# Designing a nanobody against an Actinomycetes cysteine methyltransferase

The target, a cysteine methyltransferase from Actinomycetes (possibly one domain of it): MDEAYVEQVLRLVERIPAGRVLPYGRVAEVVAGGYGPRYVGRIMSLYGHAVCWWRVPRADGTLPAPLMMEAQQRWAQEGTPVRNGRVHVAEALWGEAGAS

The starting nanobody (VHH): QVQLVESGGGLVQPGGSLRLSCAASGFTFSSYAMNWVRQPPGKGLEWVSDISWVGSSTTYADSVEGRFTIIRDNDKKMVYLQMTSLKTEDTAVYYCARGIVIRTGGRYRLEYDYEGQGTQVTVSS

Co-folded model of the target and the binder:
Amino acid sequence: MDEAYVEQVLRLVERIPAGRVLPYGRVAEVVAGGYGPRYVGRIMSLYGHAVCWWRVPRADGTLPAPLMMEAQQRWAQEGTPVRNGRVHVAEALWGEAGAS
Amino acid sequence: QVQLVESGGGLVQPGGSLRLSCAASGFTFSSYAMNWVRQPPGKGLEWVSDISWVGSSTTYADSVEGRFTIIRDNDKKMVYLQMTSLKTEDTAVYYCARGIVIRTGGRYRLEYDYEGQGTQVTVSS
């Protein structure tokens, strides 16, 4: 793993406000380290427990199935926009992390 | 005390199979990604595989992909490495390792933590 990039990703994720999200691809764009969403997904799969992982969904507003029940509880607690049991990413997107 | 105890190694012929086990204790097992690493004779540690803290995502070194399968059981606090189509170059001491993130002063550092004694795998005709 590129440790410097991993640190930048985790530091960005810890800044996502409650009720907002950044999908993997938007994390990759904001950090701008030459990696794509797949590498961000790998970082989250290895180290995401150290940060607010429920704020970093896939583009379709989902997380891996074993995490979905806890994620739904976290989203409800934070007022994250949810439709059909998943994040409504267009409404929940953290605009200050990137241009909206 | 964090403990990782590897077992299941042995002597096997090329093309054979083995299943390694790692028993974890002393920490919240479901919070950490787990890894297998190996040390071939006279060489340094070589990463083999990892599995996400949830258990839904796995990654493999190119040299073992398609032959090895990492599995975890969070209820039993166990990690396994199912090895098939073994080759002589798979001969090594195998260790399981906890992947950890240390957060201090707003910085993140990655470490492997508390490798056990390992388990010897010998692939020889």

Numbering is sequential along each chain and follows no antibody scheme. Nothing here has been tested at the bench: all structures and effects on binding are computed predictions.

The site is mostly helical. One part, running from target Glu3 to Glu14, mixes charged side chains with nonpolar Val6 and Leu10 and meets the binder's CDR3 loop. Another, from target Arg42 to Trp53, meets mainly CDR1 and CDR2, with target Pro64, Pro66 and Leu67 alongside. The starting nanobody is the first running best, and mutations carry forward only when a step improves on the running best.

## CDR3 and the CDR2 face

Step 1 is p.Tyr108Phe. Binder Tyr108 lies against target Glu7, Leu10, Arg11, Glu14 and Val51, and hydrogen-bonds to Glu14. The mutation is predicted to be harmless, but brings no gain. Phenylalanine keeps the packing without that bond, so the hydroxyl seems dispensable.

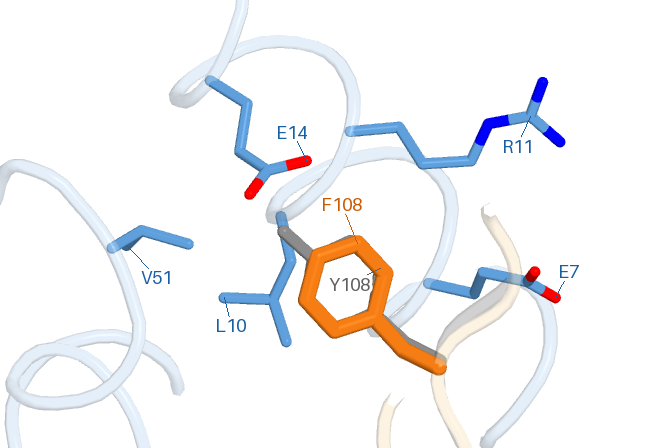
Binder p.Tyr108Phe, with the old side chain gray, the new one orange, and target Glu7, Leu10, Arg11, Glu14 and Val51 blue. Only one of the repeated predictions is pictured each time, with dashes for its possible hydrogen bonds; the text counts only contacts that most of the models share.

Step 2 is p.Val54Ser + p.Asp113Glu. Binder Val54 rests on target Pro66 and Leu67, while Asp113 has no consistent partner. Predicted affinity is far lower, and the complex cannot be placed reliably. Losing a nonpolar contact may be responsible, though neither mutation is isolated.

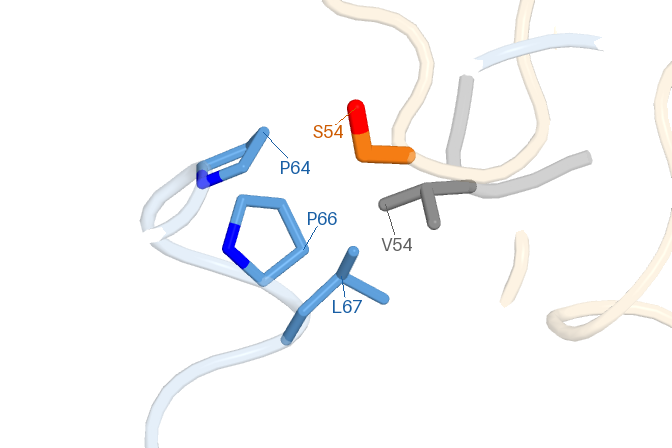
Binder p.Val54Ser beside target Pro64, Pro66 and Leu67.

Step 3 is p.Asp50Glu + p.Ser52Gly. Binder Asp50 forms a salt bridge with target Arg42 and touches Leu46, and binder Ser52 sits against target Ser45. The pair is level by the score. Glu50 trades the salt bridge for a hydrogen bond to target Tyr47, Gly52 makes little contact, and binder Ser57 gains a bond to target Ser45. Gains and losses may cancel.

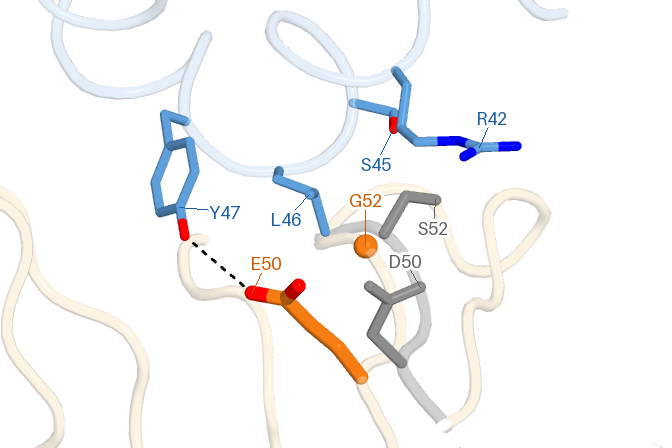
Binder p.Asp50Glu + p.Ser52Gly with target Arg42, Ser45, Leu46 and Tyr47.

Step 4 is p.Ala33Tyr + p.Trp53His. Binder Ala33 touches target Leu46. Binder Trp53 hydrogen-bonds to the backbone of target Met44 and Ser45, nestling among Ser45, His49, Leu67 and the target's own Trp53. The variant is expected to be a much weaker binder and has no dependable pose. Tyrosine could crowd the helix, histidine could underfill the tryptophan's place, or both.

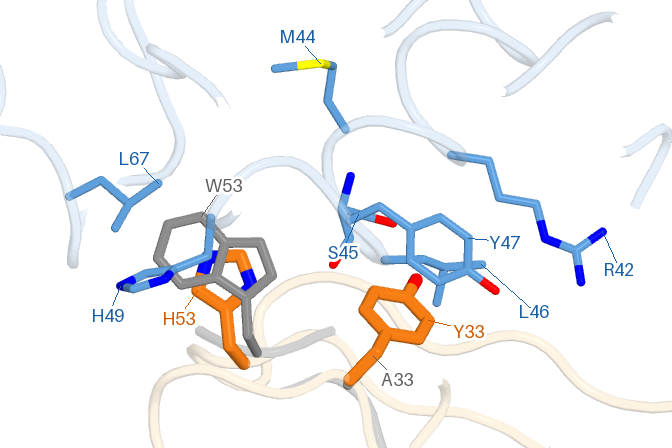
Binder p.Ala33Tyr + p.Trp53His laid onto the earlier pose, near target Met44, Ser45, Leu46 and His49.

Step 5, p.Val54Asp, changes only the valine facing target Pro66 and Leu67. It is predicted to be very harmful, leaving the binding geometry uncertain. A carboxylate probably pays too much to shed water against this nonpolar patch.

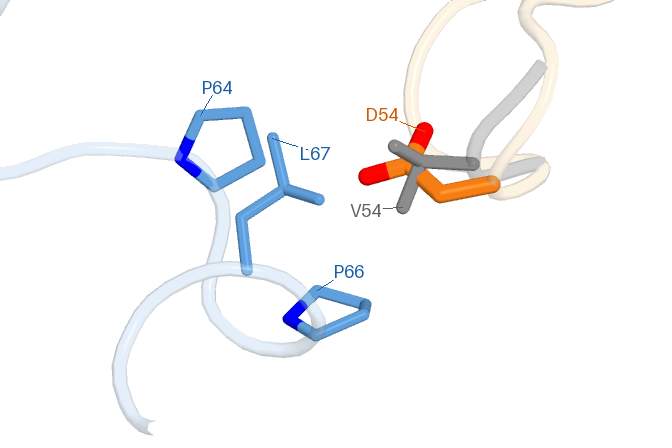
Binder p.Val54Asp laid onto the earlier pose, beside target Pro64, Pro66 and Leu67.

Step 6, p.Asp50Trp, replaces the binder's salt-bridge partner for target Arg42. The result is far inferior by the score, with no trustworthy pose. Since step 3 tolerates losing that bridge, the indole's bulk is the likelier problem.

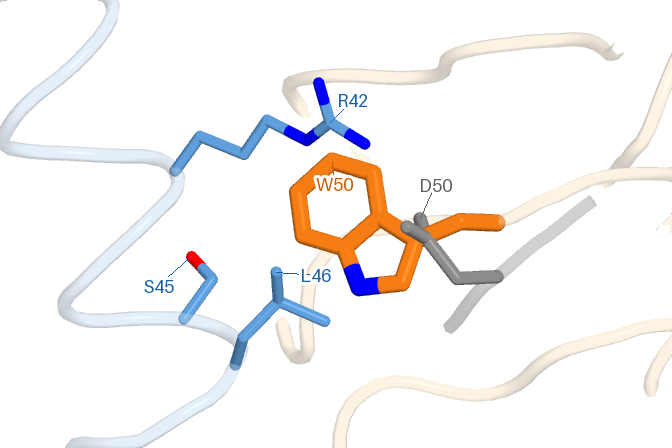
Binder p.Asp50Trp with target Arg42, Ser45 and Leu46.

## The Glu3–Glu14 helix and the surface around His49

Step 7 is p.Arg107Asn + p.Leu110Ile. Binder Arg107 pairs with target Glu7 but sits near the like-charged Arg11, and binder Leu110 touches target Glu3, Val6 and Tyr47. Predicted affinity is about unchanged. Asn107 only grazes Arg11, Ile110 keeps Val6 and Tyr47, and binder Tyr108 loses its backbone bond to Glu7. Relief of repulsion might offset the lost attractions.

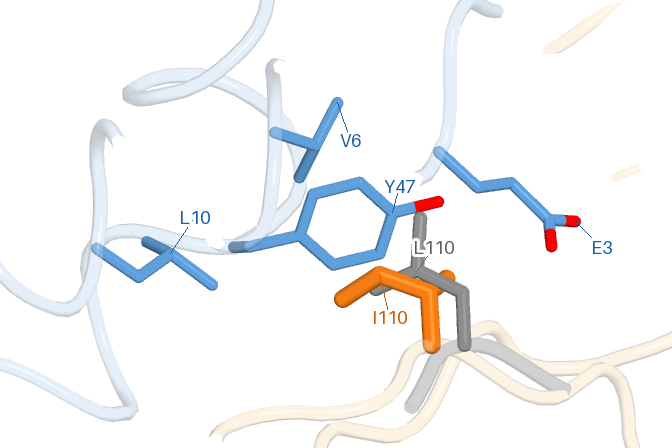
Binder p.Leu110Ile among target Glu3, Val6, Leu10 and Tyr47.

Step 8 is p.Ala33Pro, at the alanine touching target Leu46. A much weaker binder is expected, and no clear pose emerges. Proline removes a backbone NH and restricts the chain, which may distort the end of CDR1.

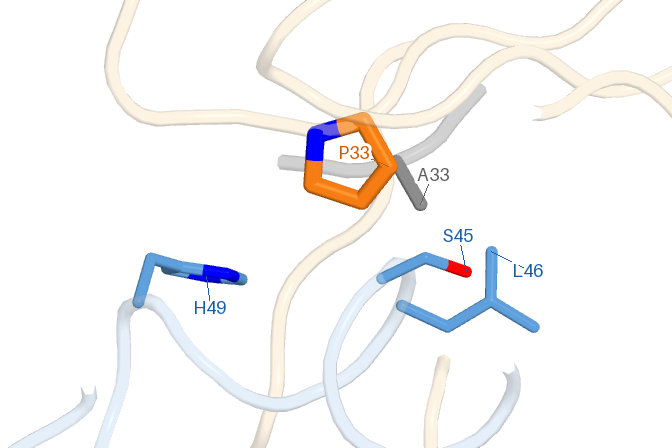
Binder p.Ala33Pro near target Ser45, Leu46 and His49.

Step 9 is p.Ser31Asp + p.Leu110Val. Binder Ser31 touches and hydrogen-bonds to target His49, while Leu110 meets target Glu3, Val6 and Tyr47. The pair is predicted to be helpful and joins the running best. Asp31 keeps both His49 interactions and Val110 loses Glu3, so the contacts alone do not explain the gain. A carboxylate may suit histidine better, but either mutation could be responsible.

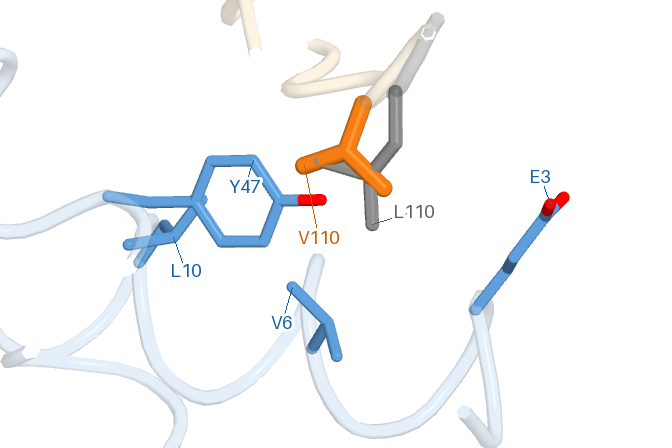
Binder p.Leu110Val among target Glu3, Val6, Leu10 and Tyr47.

Step 10, p.Ser52Met, changes the serine lying against target Ser45. Predicted affinity is much lower, and the binder's placement becomes unreliable. There is probably too little room for a long side chain.

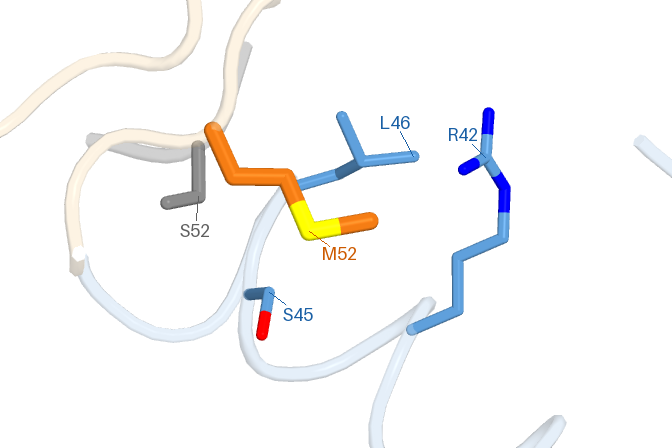
Binder p.Ser52Met with target Arg42, Ser45 and Leu46.

Step 11 is p.Asp31Lys + p.Val101Leu. Binder Asp31 bonds to target His49, and Val101 fits against target Leu10, Tyr47 and Ala50. By the score, this is far inferior. Lys31 touches His49 without the hydrogen bond, Leu101 loses Ala50, and binder Val110 loses target Val6, although binder Thr59 gains a bond to target Arg42. Charge reversal and disturbed CDR3 packing are both plausible causes.

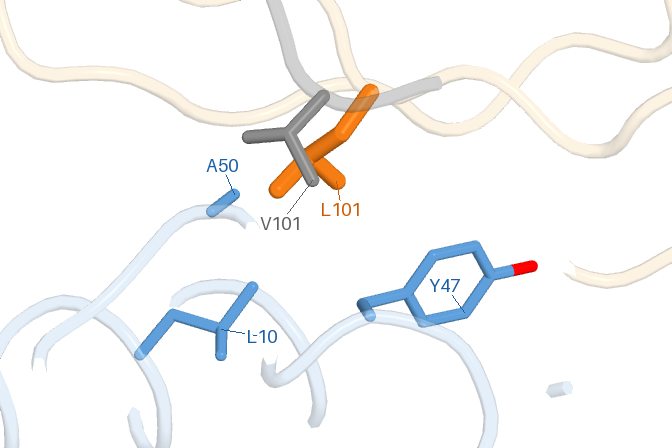
Binder p.Val101Leu against target Leu10, Tyr47 and Ala50.

## The patches around Leu67 and Leu10

Step 12 is p.Val54Ala + p.Tyr108Phe. Binder Val54 touches target Pro66 and Leu67, and Tyr108 now covers target Glu7, Leu10, Arg11 and Glu14. The variant is expected to be a stronger binder, and both mutations are kept. Ala54 retains only Leu67, Phe108 adds target Val51, and binder Thr59 bonds to target Arg42. The neutral step 1 points toward Ala54 as the contributor, but the background has since changed.

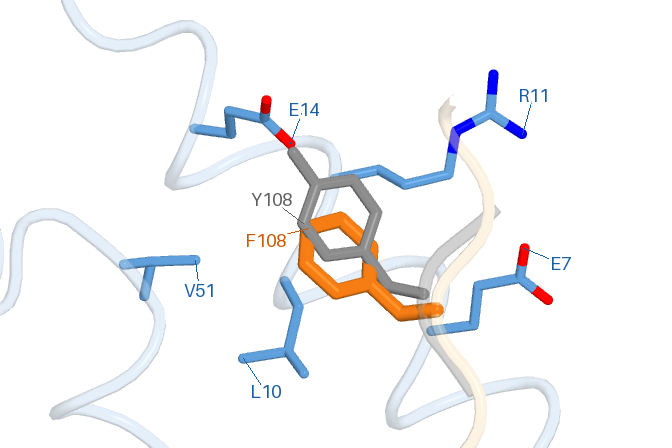
Binder p.Tyr108Phe with target Glu7, Leu10, Arg11, Glu14 and Val51.

Step 13 is p.Asp31Tyr + p.Trp53Arg. Binder Asp31 engages target His49, while binder Trp53 bonds to the target backbone and touches Ser45, Leu46, Gly48, His49, Trp53 and Leu67. Together they are predicted to be very harmful, and no credible pose remains. Arginine likely fits poorly where the indole sat, though losing Asp31 may also matter.

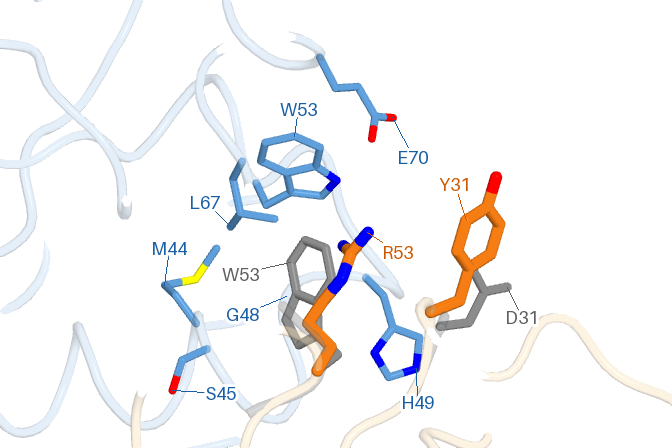
Binder p.Asp31Tyr + p.Trp53Arg near target Met44, Ser45, His49, Trp53 and Leu67.

Step 14 is p.Ala54Phe, where alanine touches only target Leu67. Predicted affinity is higher, making this the running best. The ring reaches target Ser45 and Pro64 as well as Leu67. That broader coverage apparently outweighs two losses: binder Trp53's contact with target Leu46, and binder Thr59's bond to target Arg42.

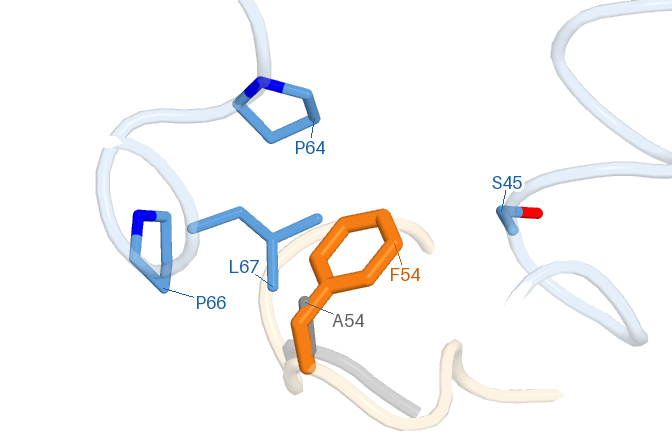
Binder p.Ala54Phe beside target Ser45, Pro64, Pro66 and Leu67.

Step 15, p.Phe108Met, replaces the ring lying on target Glu7, Leu10, Arg11, Glu14 and Val51. It is predicted to be harmless, without improving on Phe108. Methionine keeps the backbone bond to Glu7 and packs against Leu10, Arg11 and Glu14, suggesting that aromaticity is optional here.

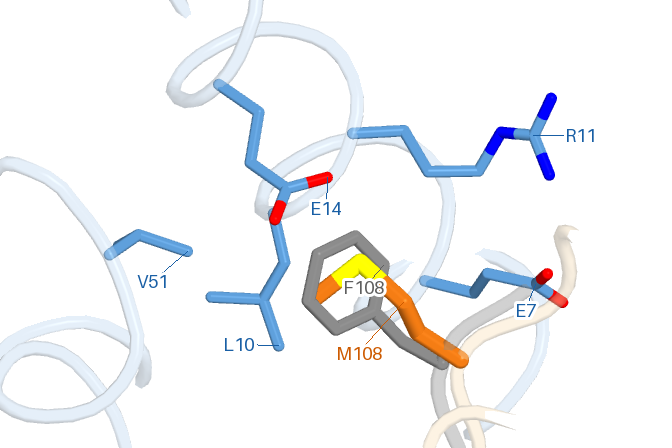
Binder p.Phe108Met with target Glu7, Leu10, Arg11, Glu14 and Val51.

## CDR2 around target Arg42 and Ser45

Step 16 is p.Ser52Gly + p.Ser56Tyr. Binder Ser52 rests on target Ser45, and Ser56 just brushes target Pro64 and Pro66. The variant is inferior by the score. Gly52 makes only faint contact and Tyr56 finds no steady partner, so packing seems to be given up with nothing in return.

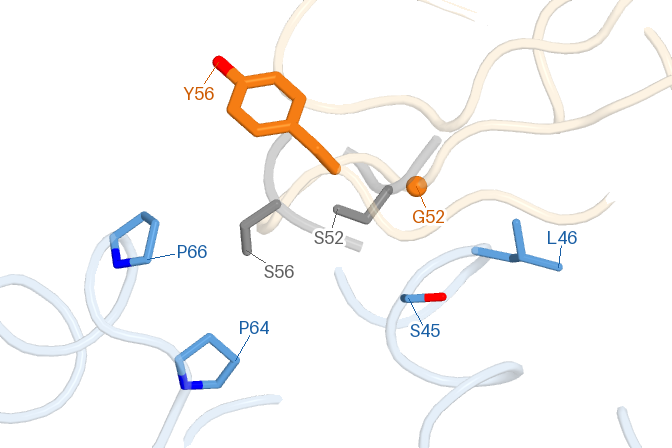
Binder p.Ser52Gly + p.Ser56Tyr with target Ser45, Leu46, Pro64 and Pro66.

Step 17 is p.Phe54Ala + p.Ser57Leu. Binder Phe54 covers target Ser45, Pro64 and Leu67, while Ser57 skims target Ser45. This is expected to be a far weaker binder. Ala54 keeps only Leu67, Leu57 meets target Arg42 and Ser45, and the contacts lost in step 14 return. Undoing that step probably explains part of the drop, and leucine may add its own cost.

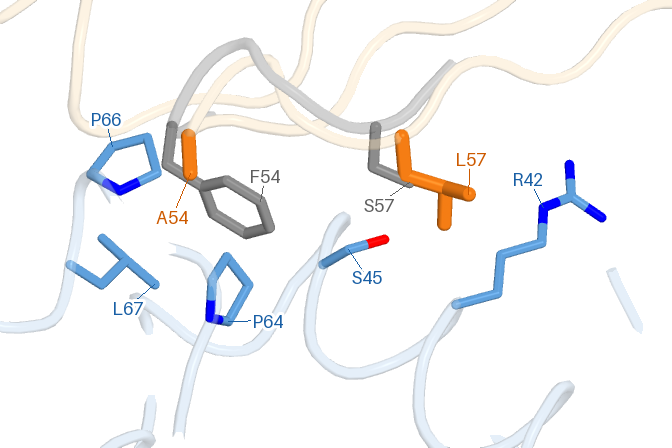
Binder p.Phe54Ala + p.Ser57Leu with target Arg42, Ser45, Pro64 and Leu67.

Step 18 is p.Ser52Gly + p.Ser57Met. Both binder serines face target Ser45, Ser57 only marginally. Predicted affinity is lower. Met57 reaches target Arg42 and Ser45, and binder Thr59 bonds to Arg42, but Gly52 hardly makes contact and binder Val110 loses target Val6. Again, added contact at position 57 does not appear to repay the accompanying losses.

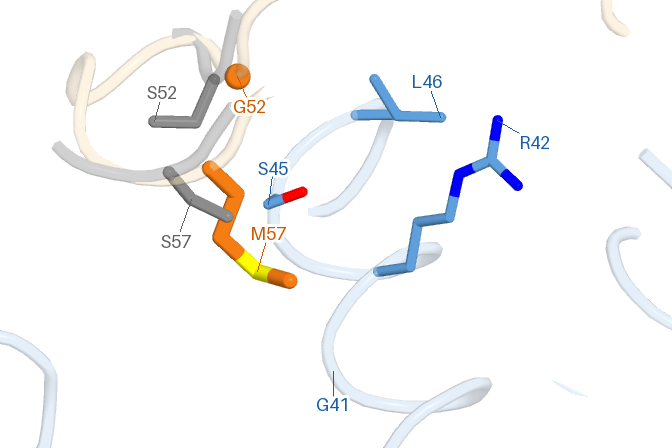
Binder p.Ser52Gly + p.Ser57Met near target Gly41, Arg42, Ser45 and Leu46.

Step 19 is p.Asp50Val + p.Trp53Gln. Binder Asp50 pairs with target Arg42, and binder Trp53 bonds to the backbone of target Met44 and Ser45 amid broad packing. The pair is predicted to be harmful. Val50 keeps only target Leu46, Gln53 scarcely reaches the target, and binder Phe54 trades target Ser45 and Pro64 for Pro66. The tryptophan may help position its neighbor, though the lost salt bridge could also contribute.

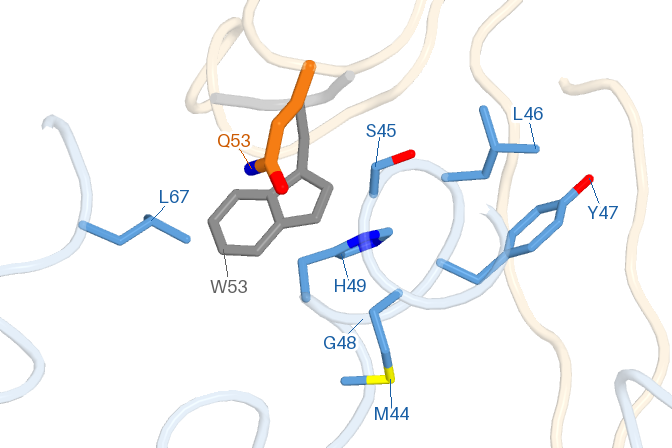
Binder p.Trp53Gln with target Met44, Ser45, Gly48, His49 and Leu67.

## The whole interface

The overall best design comes from step 14: QVQLVESGGGLVQPGGSLRLSCAASGFTFSDYAMNWVRQPPGKGLEWVSDISWFGSSTTYADSVEGRFTIIRDNDKKMVYLQMTSLKTEDTAVYYCARGIVIRTGGRFRVEYDYEGQGTQVTVSS

It carries p.Ser31Asp + p.Val54Phe + p.Tyr108Phe + p.Leu110Val. Its predicted affinity is far higher than the starting nanobody's, and its interface is modelled with confidence.

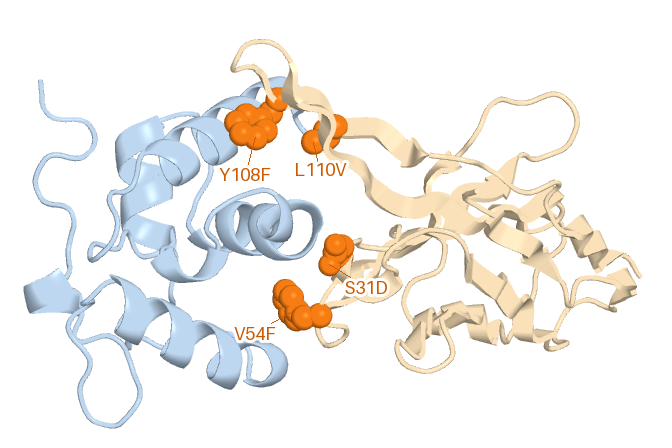
The final complex, with the target pale blue, the binder pale orange and side chains that differ from the start as orange spheres.

In CDR2, the predictions favor tryptophan at binder position 53, combining backbone hydrogen bonds with broad packing, although it is only ever replaced alongside another mutation. Position 54 does best with a nonpolar side chain, especially phenylalanine spanning target Ser45, Pro64 and Leu67. Compact Ala33, Asp50 and Ser52 suit the close approach to target Arg42, Ser45 and Leu46, and position 31 appears to want a hydrogen-bond partner for target His49.

In CDR3, the favored design sets nonpolar Val101, Phe108 and Val110 against the surface formed by target Val6, Leu10 and Tyr47, with some latitude at 108 and 110. Binder Arg103 and Arg107 pair with target Glu14 and Glu7, though the former is never varied and the latter seems replaceable.

The predictions argue against proline at binder position 33, bulk at 50 or 52, and negative charge at 54. Less firmly, since the evidence comes from paired mutations, they also disfavor lysine or tyrosine at 31, serine at 54, and larger side chains at 33, 56, 57 or 101.